Mutating a nanobody against an alpha/beta fold hydrolase

The target, an alpha/beta fold hydrolase from Pseudomonadota: MTRLALFDTSARPDTEEAARRRRGLMALTRTGQFRGVTPRLLPSLLHPDAVEGPLGHEVRAMADRVGREAFLRQQLAILQRPDSRPMLPEIRLPTLVAVGERDILTPPELAEEIAAGIPGARLERIAQSGHLPTMEQPAAAAALMRGWLAG

The starting nanobody: QVQLVESGGGSAQPGGSLRLSCAVSGSDFEDYIVGWFRQAPGKQRELVARIRIGYAYPNYADSVKGRFTISRDNGWNTVYLQSNSLKPEDSAVYYCNVFDPPLHGFVGYDYWGQGTQVTVSS

Modelled complex:
Amino acid sequence: MTRLALFDTSARPDTEEAARRRRGLMALTRTGQFRGVTPRLLPSLLHPDAVEGPLGHEVRAMADRVGREAFLRQQLAILQRPDSRPMLPEIRLPTLVAVGERDILTPPELAEEIAAGIPGARLERIAQSGHLPTMEQPAAAAALMRGWLAG
Amino acid sequence: QVQLVESGGGSAQPGGSLRLSCAVSGSDFEDYIVGWFRQAPGKQRELVARIRIGYAYPNYADSVKGRFTISRDNGWNTVYLQSNSLKPEDSAVYYCNVFDPPLHGFVGYDYWGQGTQVTVSS
């Protein structure tokens, strides 16, 4: 492992309140009809210009293909995440931290926190992107990765 | 149970200002995404502005960027939309929305207010 790139993420665990809400949503998912990503969630995932277009439709389709069981496993993994903030100063790998400028789910401050905690980390904001820059701005994300891997 | 009360709507002249308020009650007002949507007659409801509580980077629709400012008052669990340089096309029912996703979630609860009318004369 020679390099690290972190996109649209947080070093923080769930708060107790967030964990309680996640468990509640998981319980509803087990007993109810699994819907994946609803139209109401899309504005939180995607830049506003993409919500009603082909990308918005593809994100909903991807979530449906993932299915109930995989979704529940993902939520359990998130519930079990430790607080990674104390480990950030110990990361010695060259690190890129990137975030969509309009990410409302994991806002740019969380990327700033990670970059400030990792010695020598680079922070990059991706314009015209929400939570999914590799889908919303693929050319920008690819250019960023090419520059990162070359350096 | 989360409850939302919008206020501050009304009539304005072109170029005027209104300050919309959304009071949130019934739960701790932490780590929510709070925002304003609007709907004009015959149109789909559209995002105006939103912010995740505890964070400083609000999102704005392009049509209001530079004219509208979303802010909050932590002491009162209230979110404001300061709407300046109003235009007739800003006329709509404005809805407060609270969205409560987990930090890395794809699913969450949302709550809507009853709406407040904003009318900008032509």

The site includes the target's helical residues Arg21, Leu25 and Glu109 and its loop residues Arg40, Leu41, Arg102, Ile104 and Leu105. Numbering runs sequentially along each chain, with no antibody scheme. All structures and binding outcomes here are computed, and none has been measured. Each step mutates the reference, the best binder so far, and mutations carry forward only where stated.

Step 1. Problem: Binder Arg50, in CDR2, rests on target Pro43 and Ile104 and hydrogen-bonds to the Pro43 backbone. Label R50Y a predicted gain, loss or neutral for binding. Solution: A large loss. No reliable pose emerges. Tyrosine probably cannot reproduce arginine's flexible reach to the backbone.

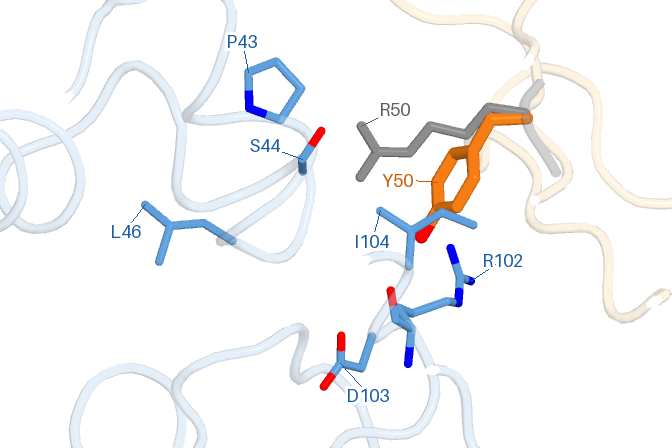
R50Y laid onto the reference pose near target Pro43 and Ile104, with the old side chain gray, the new one orange and target residues blue. Only one of the repeated predictions is pictured each time, with dashes for its possible hydrogen bonds; the description keeps to bonds found in a majority of the models.

Step 2. Problem: Binder Glu30, in CDR1, grazes target Glu17. What is the predicted verdict on E30T? Solution: Indifferent, with no real change. Threonine hydrogen-bonds to Glu17, but binder Tyr57 loses its backbone bond to target Glu109, and binder Phe99 leaves target Ser44. These changes may cancel.

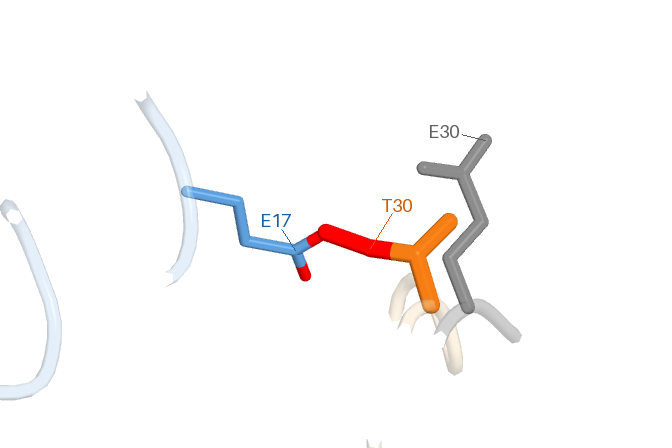
E30T beside target Glu17.

Step 3. Problem: Binder Asn59, in CDR2, lies against target Arg102, and Phe106, in CDR3, against target Leu41 and Leu45. Is N59S with F106Y predicted to bind more tightly or more loosely than the reference? Solution: Far more loosely. The complex cannot be placed with confidence. Shortening residue 59 or bringing a hydroxyl among leucines could be responsible, and the pair does not separate them.

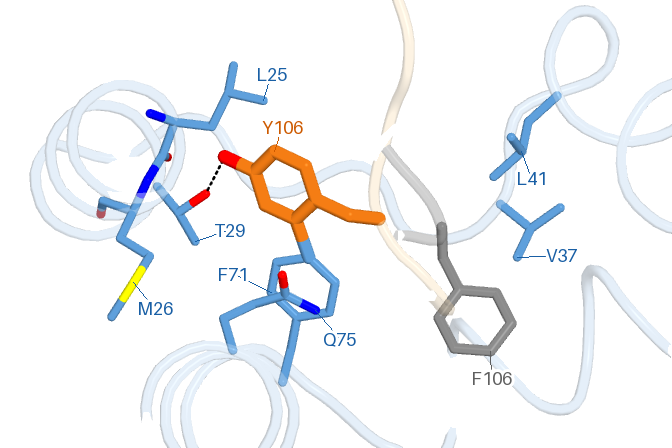
F106Y with target Leu25, Val37, Leu41 and Phe71.

Step 4. Problem: Binder Tyr55, in CDR2, covers target Pro107, Glu109 and Leu110, while Tyr109, in CDR3, covers target Leu25 and Leu28. Claim: Y55T with Y109R is predicted to bind about as well as the reference. True or false? Solution: False; it fares far worse, with no dependable pose. Both mutations strip a ring from largely nonpolar surface, so either could be at fault.

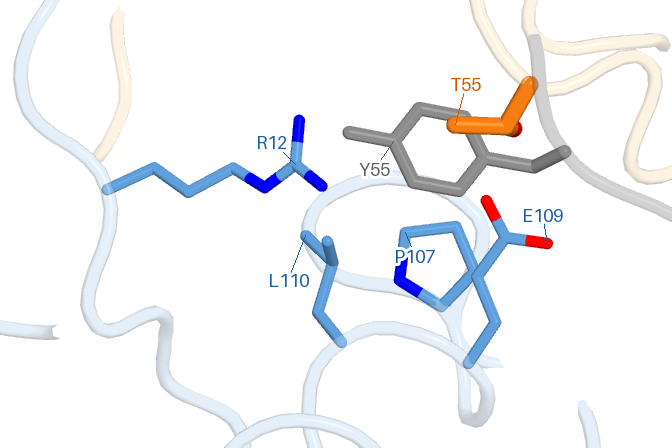
Y55T with target Pro107, Glu109 and Leu110.

Step 5. Problem: Binder Asn59 leans on target Arg102. Is N59K a predicted gain, loss or neutral? Solution: A large loss, and the docking is uncertain. The position may need a compact side chain, and lysine also brings positive charge toward an arginine.

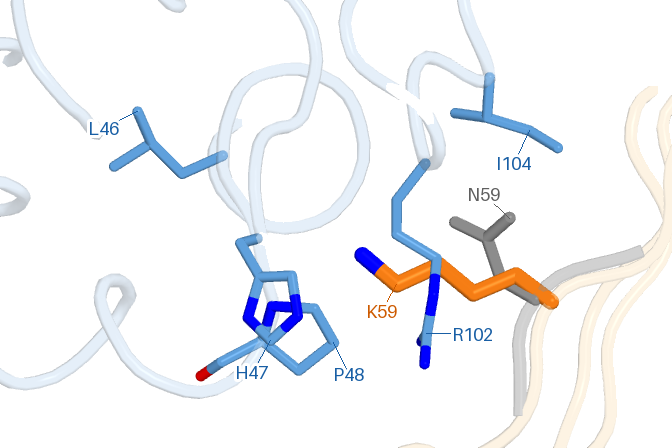
N59K laid onto the reference pose near target Pro48, Arg102 and Ile104.

Step 6. Problem: Binder Leu103, in CDR3, only brushes target Arg22 and Leu105. What is the computed verdict on L103F? Solution: Unfavorable, with weaker binding and no trustworthy pose. Leucine's faint contacts do not explain this, though a rigid ring might disturb the loop.

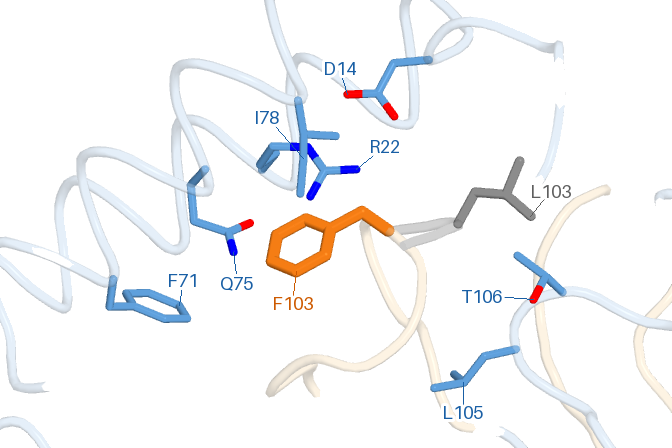
L103F laid onto the reference pose near target Arg22, Phe71 and Leu105.

Step 7. Problem: Binder Asn59 sits against target Arg102. Does the model have N59W binding more tightly or more loosely? Solution: Much more loosely, without a settled pose. Tryptophan can stack on arginine but may be too bulky here. Together with lysine and the paired serine, it suggests that asparagine's size and polarity suit this spot.

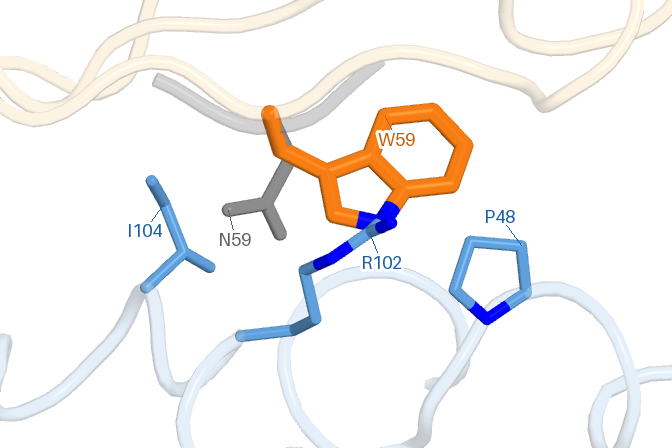
N59W laid onto the reference pose near target Pro48, Arg102 and Ile104.

Step 8. Problem: Binder Arg52, in CDR2, lies along target Ile104 and Pro107 and hydrogen-bonds to the backbone of target Leu105. Claim: R52L leaves predicted binding about equal. True or false? Solution: False; it is far worse, and no convincing pose appears. Leucine's side chain cannot donate a hydrogen bond, which probably matters even among nonpolar neighbors.

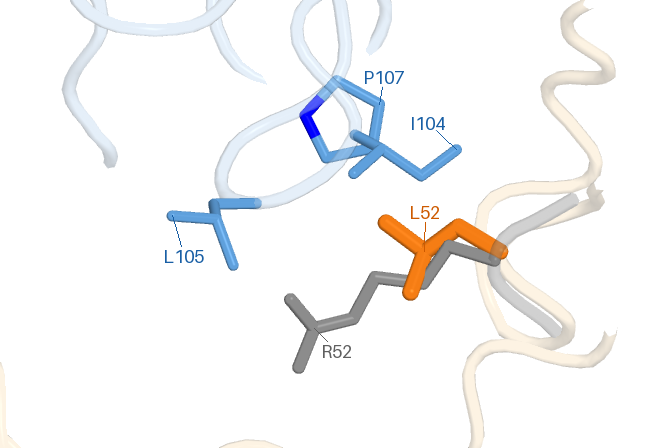
R52L laid onto the reference pose near target Ile104, Leu105 and Pro107.

Step 9. Problem: Binder Gly105, in CDR3, barely meets target Leu41 and Leu105. Label G105S a predicted gain, loss or neutral. Solution: A gain, and G105S joins the reference. Serine only skims target Arg22, Gln75 and Leu105. However, binder Pro102 now reaches target Arg21, and binder Phe106 reaches target Leu105 and His131. Replacing flexible glycine may steady the loop so that its neighbors pack better.

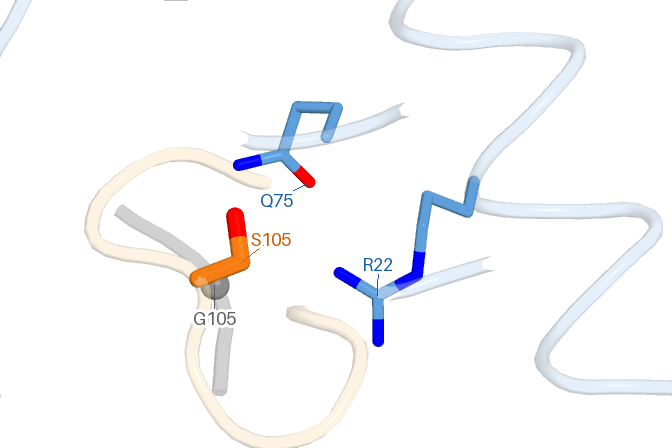
G105S with target Arg22 and Gln75.

Step 10. Problem: Binder His104, in CDR3, nestles against target Thr9, Ser10, Ile78 and Arg81, hydrogen-bonding to Arg81. What is the predicted verdict on H104Y? Solution: Unfavorable, with weaker binding. Tyrosine keeps those contacts, adds target Thr106 and bonds to the Ser10 backbone, while binder Arg52 loses target Pro107. The local contacts do not explain the decline, though the larger ring may nudge the binder.

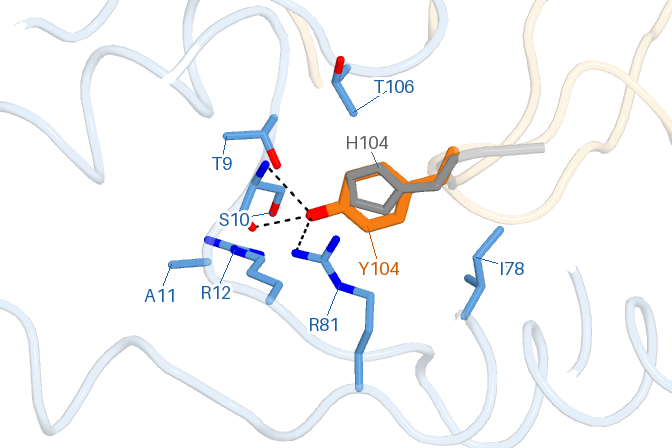
H104Y with target Thr9, Ser10, Ile78, Arg81 and Thr106.

Step 11. Problem: Binder Tyr55 spans target Pro107, Glu109 and Leu110. Is Y55L expected to bind more tightly or more loosely than the reference? Solution: Far more loosely, with its placement unresolved. As with threonine in step 4, the ring is gone, which suggests that this patch needs a broad, flat side chain.

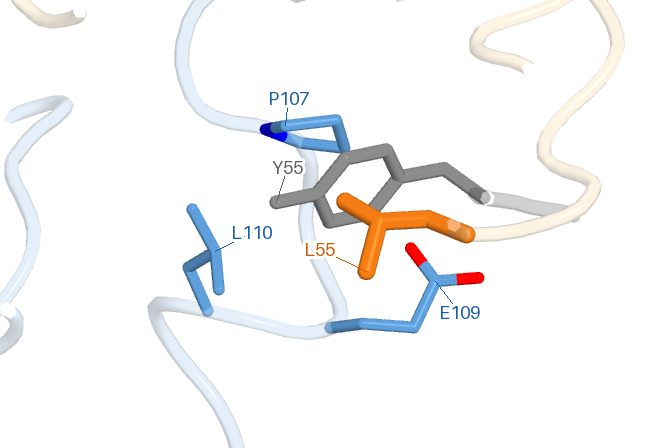
Y55L with target Pro107, Glu109 and Leu110.

Step 12. Problem: Binder Asp28, in CDR1, presses against the like-charged target Glu17, and Pro102, in CDR3, against target Arg21, Arg22 and Leu25. Claim: D28T with P102I is predicted to bind about as well as the reference. True or false? Solution: False; it does far better, and both mutations join the reference. The pose shifts. Thr28 just grazes Glu17, and Ile102 packs against target Ala18, Arg21 and Arg22. Binder Phe99 trades target Ser44 for Arg40, binder Leu103 gains target Leu25 but loses its backbone bond to Arg22, and binder His104 bonds to target Thr38. Relieved repulsion and a reshaped CDR3 could both help, and neither mutation is tested alone.

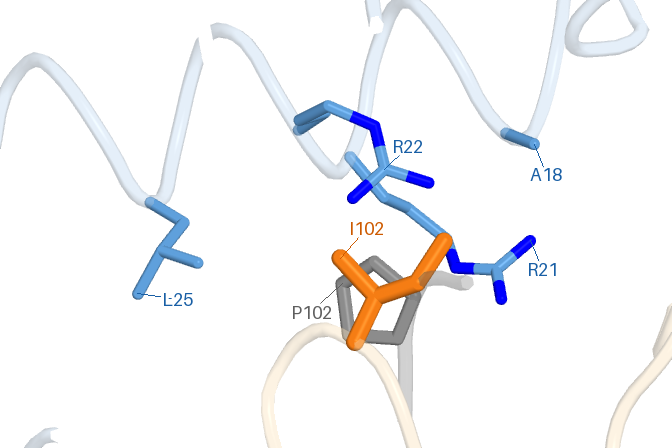
P102I with target Ala18, Arg21, Arg22 and Leu25, the old binder laid onto the new pose.

Step 13. Problem: Binder Arg52 now touches target Ile104 and still bonds to the target's Leu105 backbone. Is R52Y a predicted gain, loss or neutral? Solution: A large loss. Tyrosine lies against both residues without making that bond, and binder Ala56 loses its backbone bond to target Glu109. As with leucine, nonpolar contact seems a poor substitute for arginine's hydrogen bond.

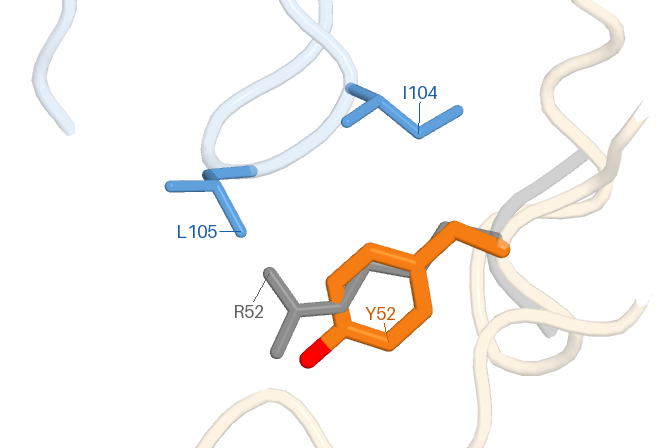
R52Y with target Ile104 and Leu105.

Step 14. Problem: Binder Asp31, in CDR1, forms a salt bridge with target Arg21. What is the modelled verdict on D31Y? Solution: Strongly unfavorable, with no credible pose. Neutral, bulky tyrosine gives up a charge pair that probably helps hold CDR1 against the helix.

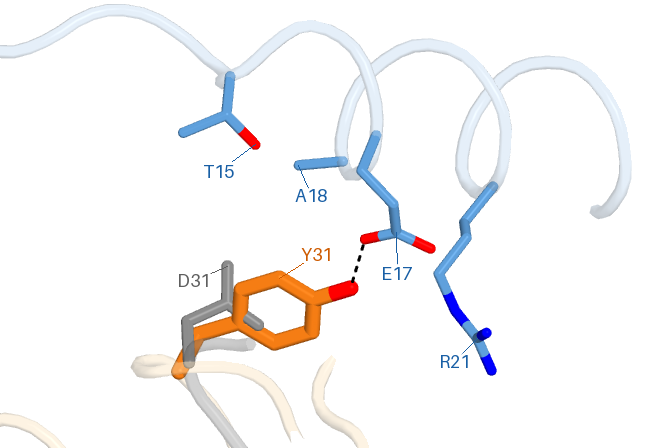
D31Y with target Thr15, Glu17, Ala18 and Arg21.

Step 15. Problem: Binder Thr28 skims target Glu17, while binder Arg52 contacts target Ile104 and bonds to the Leu105 backbone. Is T28H with R52L predicted to bind more tightly or more loosely? Solution: Much more loosely, and the pose is indeterminate. R52L alone does similar damage in step 8, so it is the likely cause, and histidine's effect remains unknown.

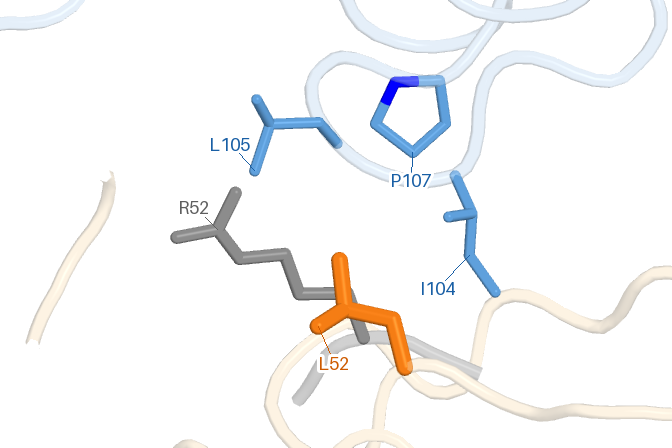
R52L with target Ile104, Leu105 and Pro107.

Step 16. Problem: Binder Gly54, in CDR2, makes only glancing contact with target Glu109. Claim: G54R and the reference have about equal predicted binding. True or false? Solution: False; the variant is worse. Arginine forms no salt bridge with Glu109 and merely brushes target Thr15. Binder Arg52 loses its bond to target Leu105, so glycine may permit the loop shape that positions it.

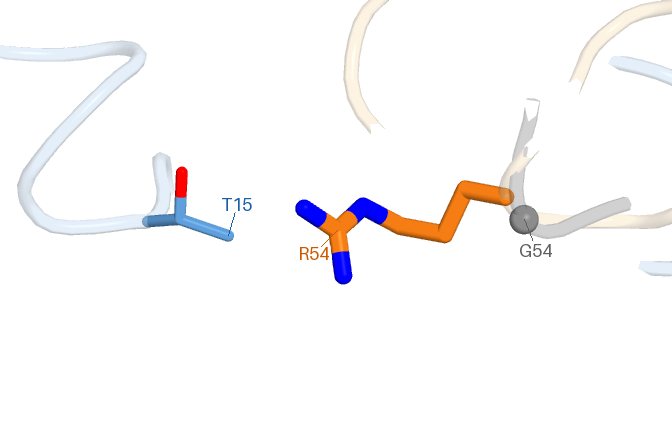
G54R beside target Thr15.

Step 17. Problem: Binder Glu30 now hydrogen-bonds to target Thr15, bonds through its backbone to target Arg21, and sits near the like-charged target Glu17. Label E30Y a predicted gain, loss or neutral. Solution: Neutral. Tyrosine rests on Glu17, and binder Tyr57 gains contact with target Arg125. New packing and reduced repulsion may offset the lost bonds.

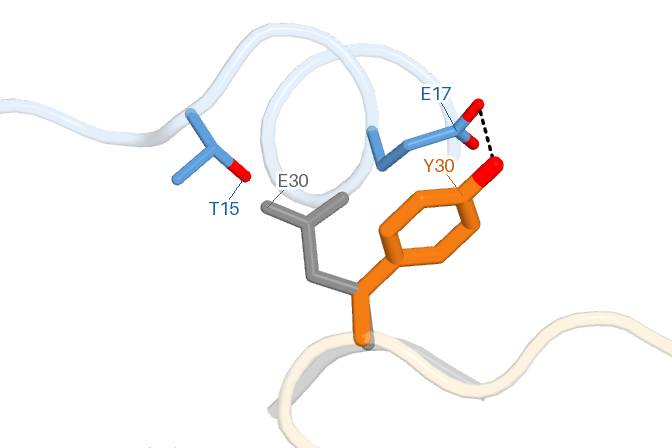
E30Y with target Thr15 and Glu17.

Step 18. Problem: Binder Glu30 bonds to target Thr15 and Arg21, and Phe99, in CDR3, lies on target Arg40 and Leu41. What is the predicted verdict on E30T with F99E? Solution: Unfavorable, with weaker binding. Thr30 keeps no stable contact, Glu99 hydrogen-bonds to target Ser44, and binder His104 loses its bond to target Thr38. Since position 30 tolerates single changes, the missing ring is the likelier cause, but F99E is not tested alone.

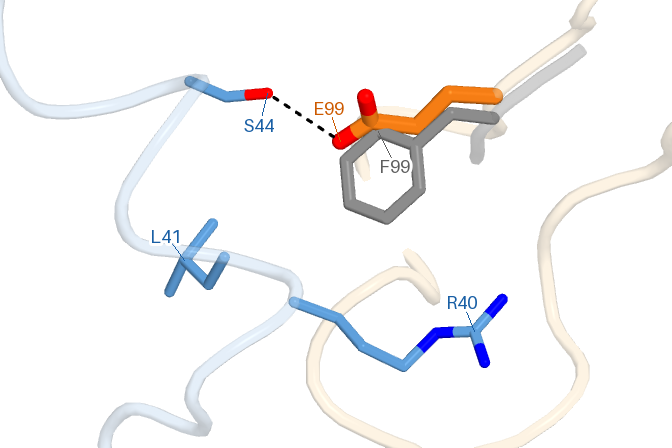
F99E with target Arg40, Leu41 and Ser44.

The best design overall comes from step 12 and carries D28T, P102I and G105S: QVQLVESGGGSAQPGGSLRLSCAVSGSTFEDYIVGWFRQAPGKQRELVARIRIGYAYPNYADSVKGRFTISRDNGWNTVYLQSNSLKPEDSAVYYCNVFDPILHSFVGYDYWGQGTQVTVSS

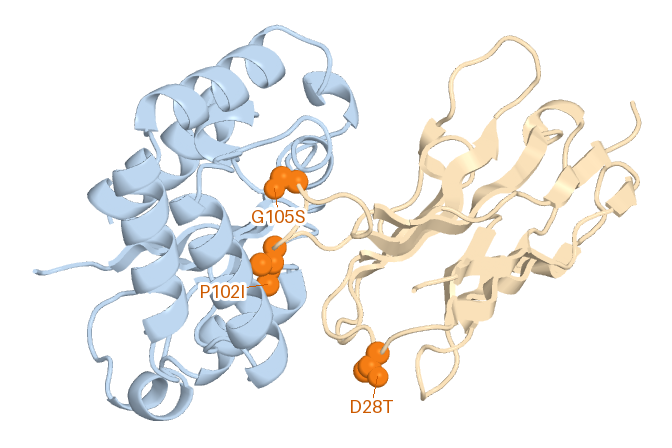
The whole final complex, with the target pale blue, the binder pale orange and the side chains that differ from the start as orange spheres.

This design is predicted to bind far better than the start, although its modelled interface is only moderately confident.

In CDR2, the predictions favor arginines at binder positions 50 and 52, bonding to the backbone of target Pro43 and Leu105. They also favor glycine at 54, a tyrosine at 55 over target Pro107 and Leu110, and a compact asparagine at 59 beside target Arg102. In CDR1, they favor Asp31 paired with target Arg21, while position 30 is permissive. A neutral residue at binder position 28, near target Glu17, and isoleucine at 102, against the Arg21 helix, are supported only as a pair. In CDR3, the predictions prefer serine to glycine at 105 and probably a ring at 99 over target Arg40 and Leu41. Binder Asp100 and Asp110 form salt bridges with target Arg21 and Arg40, but their importance is untested.

The predictions argue against trading the backbone bonds or the Asp31 salt bridge for nonpolar bulk, and against removing the ring at binder position 55. They also disfavor larger side chains at 54 and 59 and, at least in the earlier pose, at 103 and 104.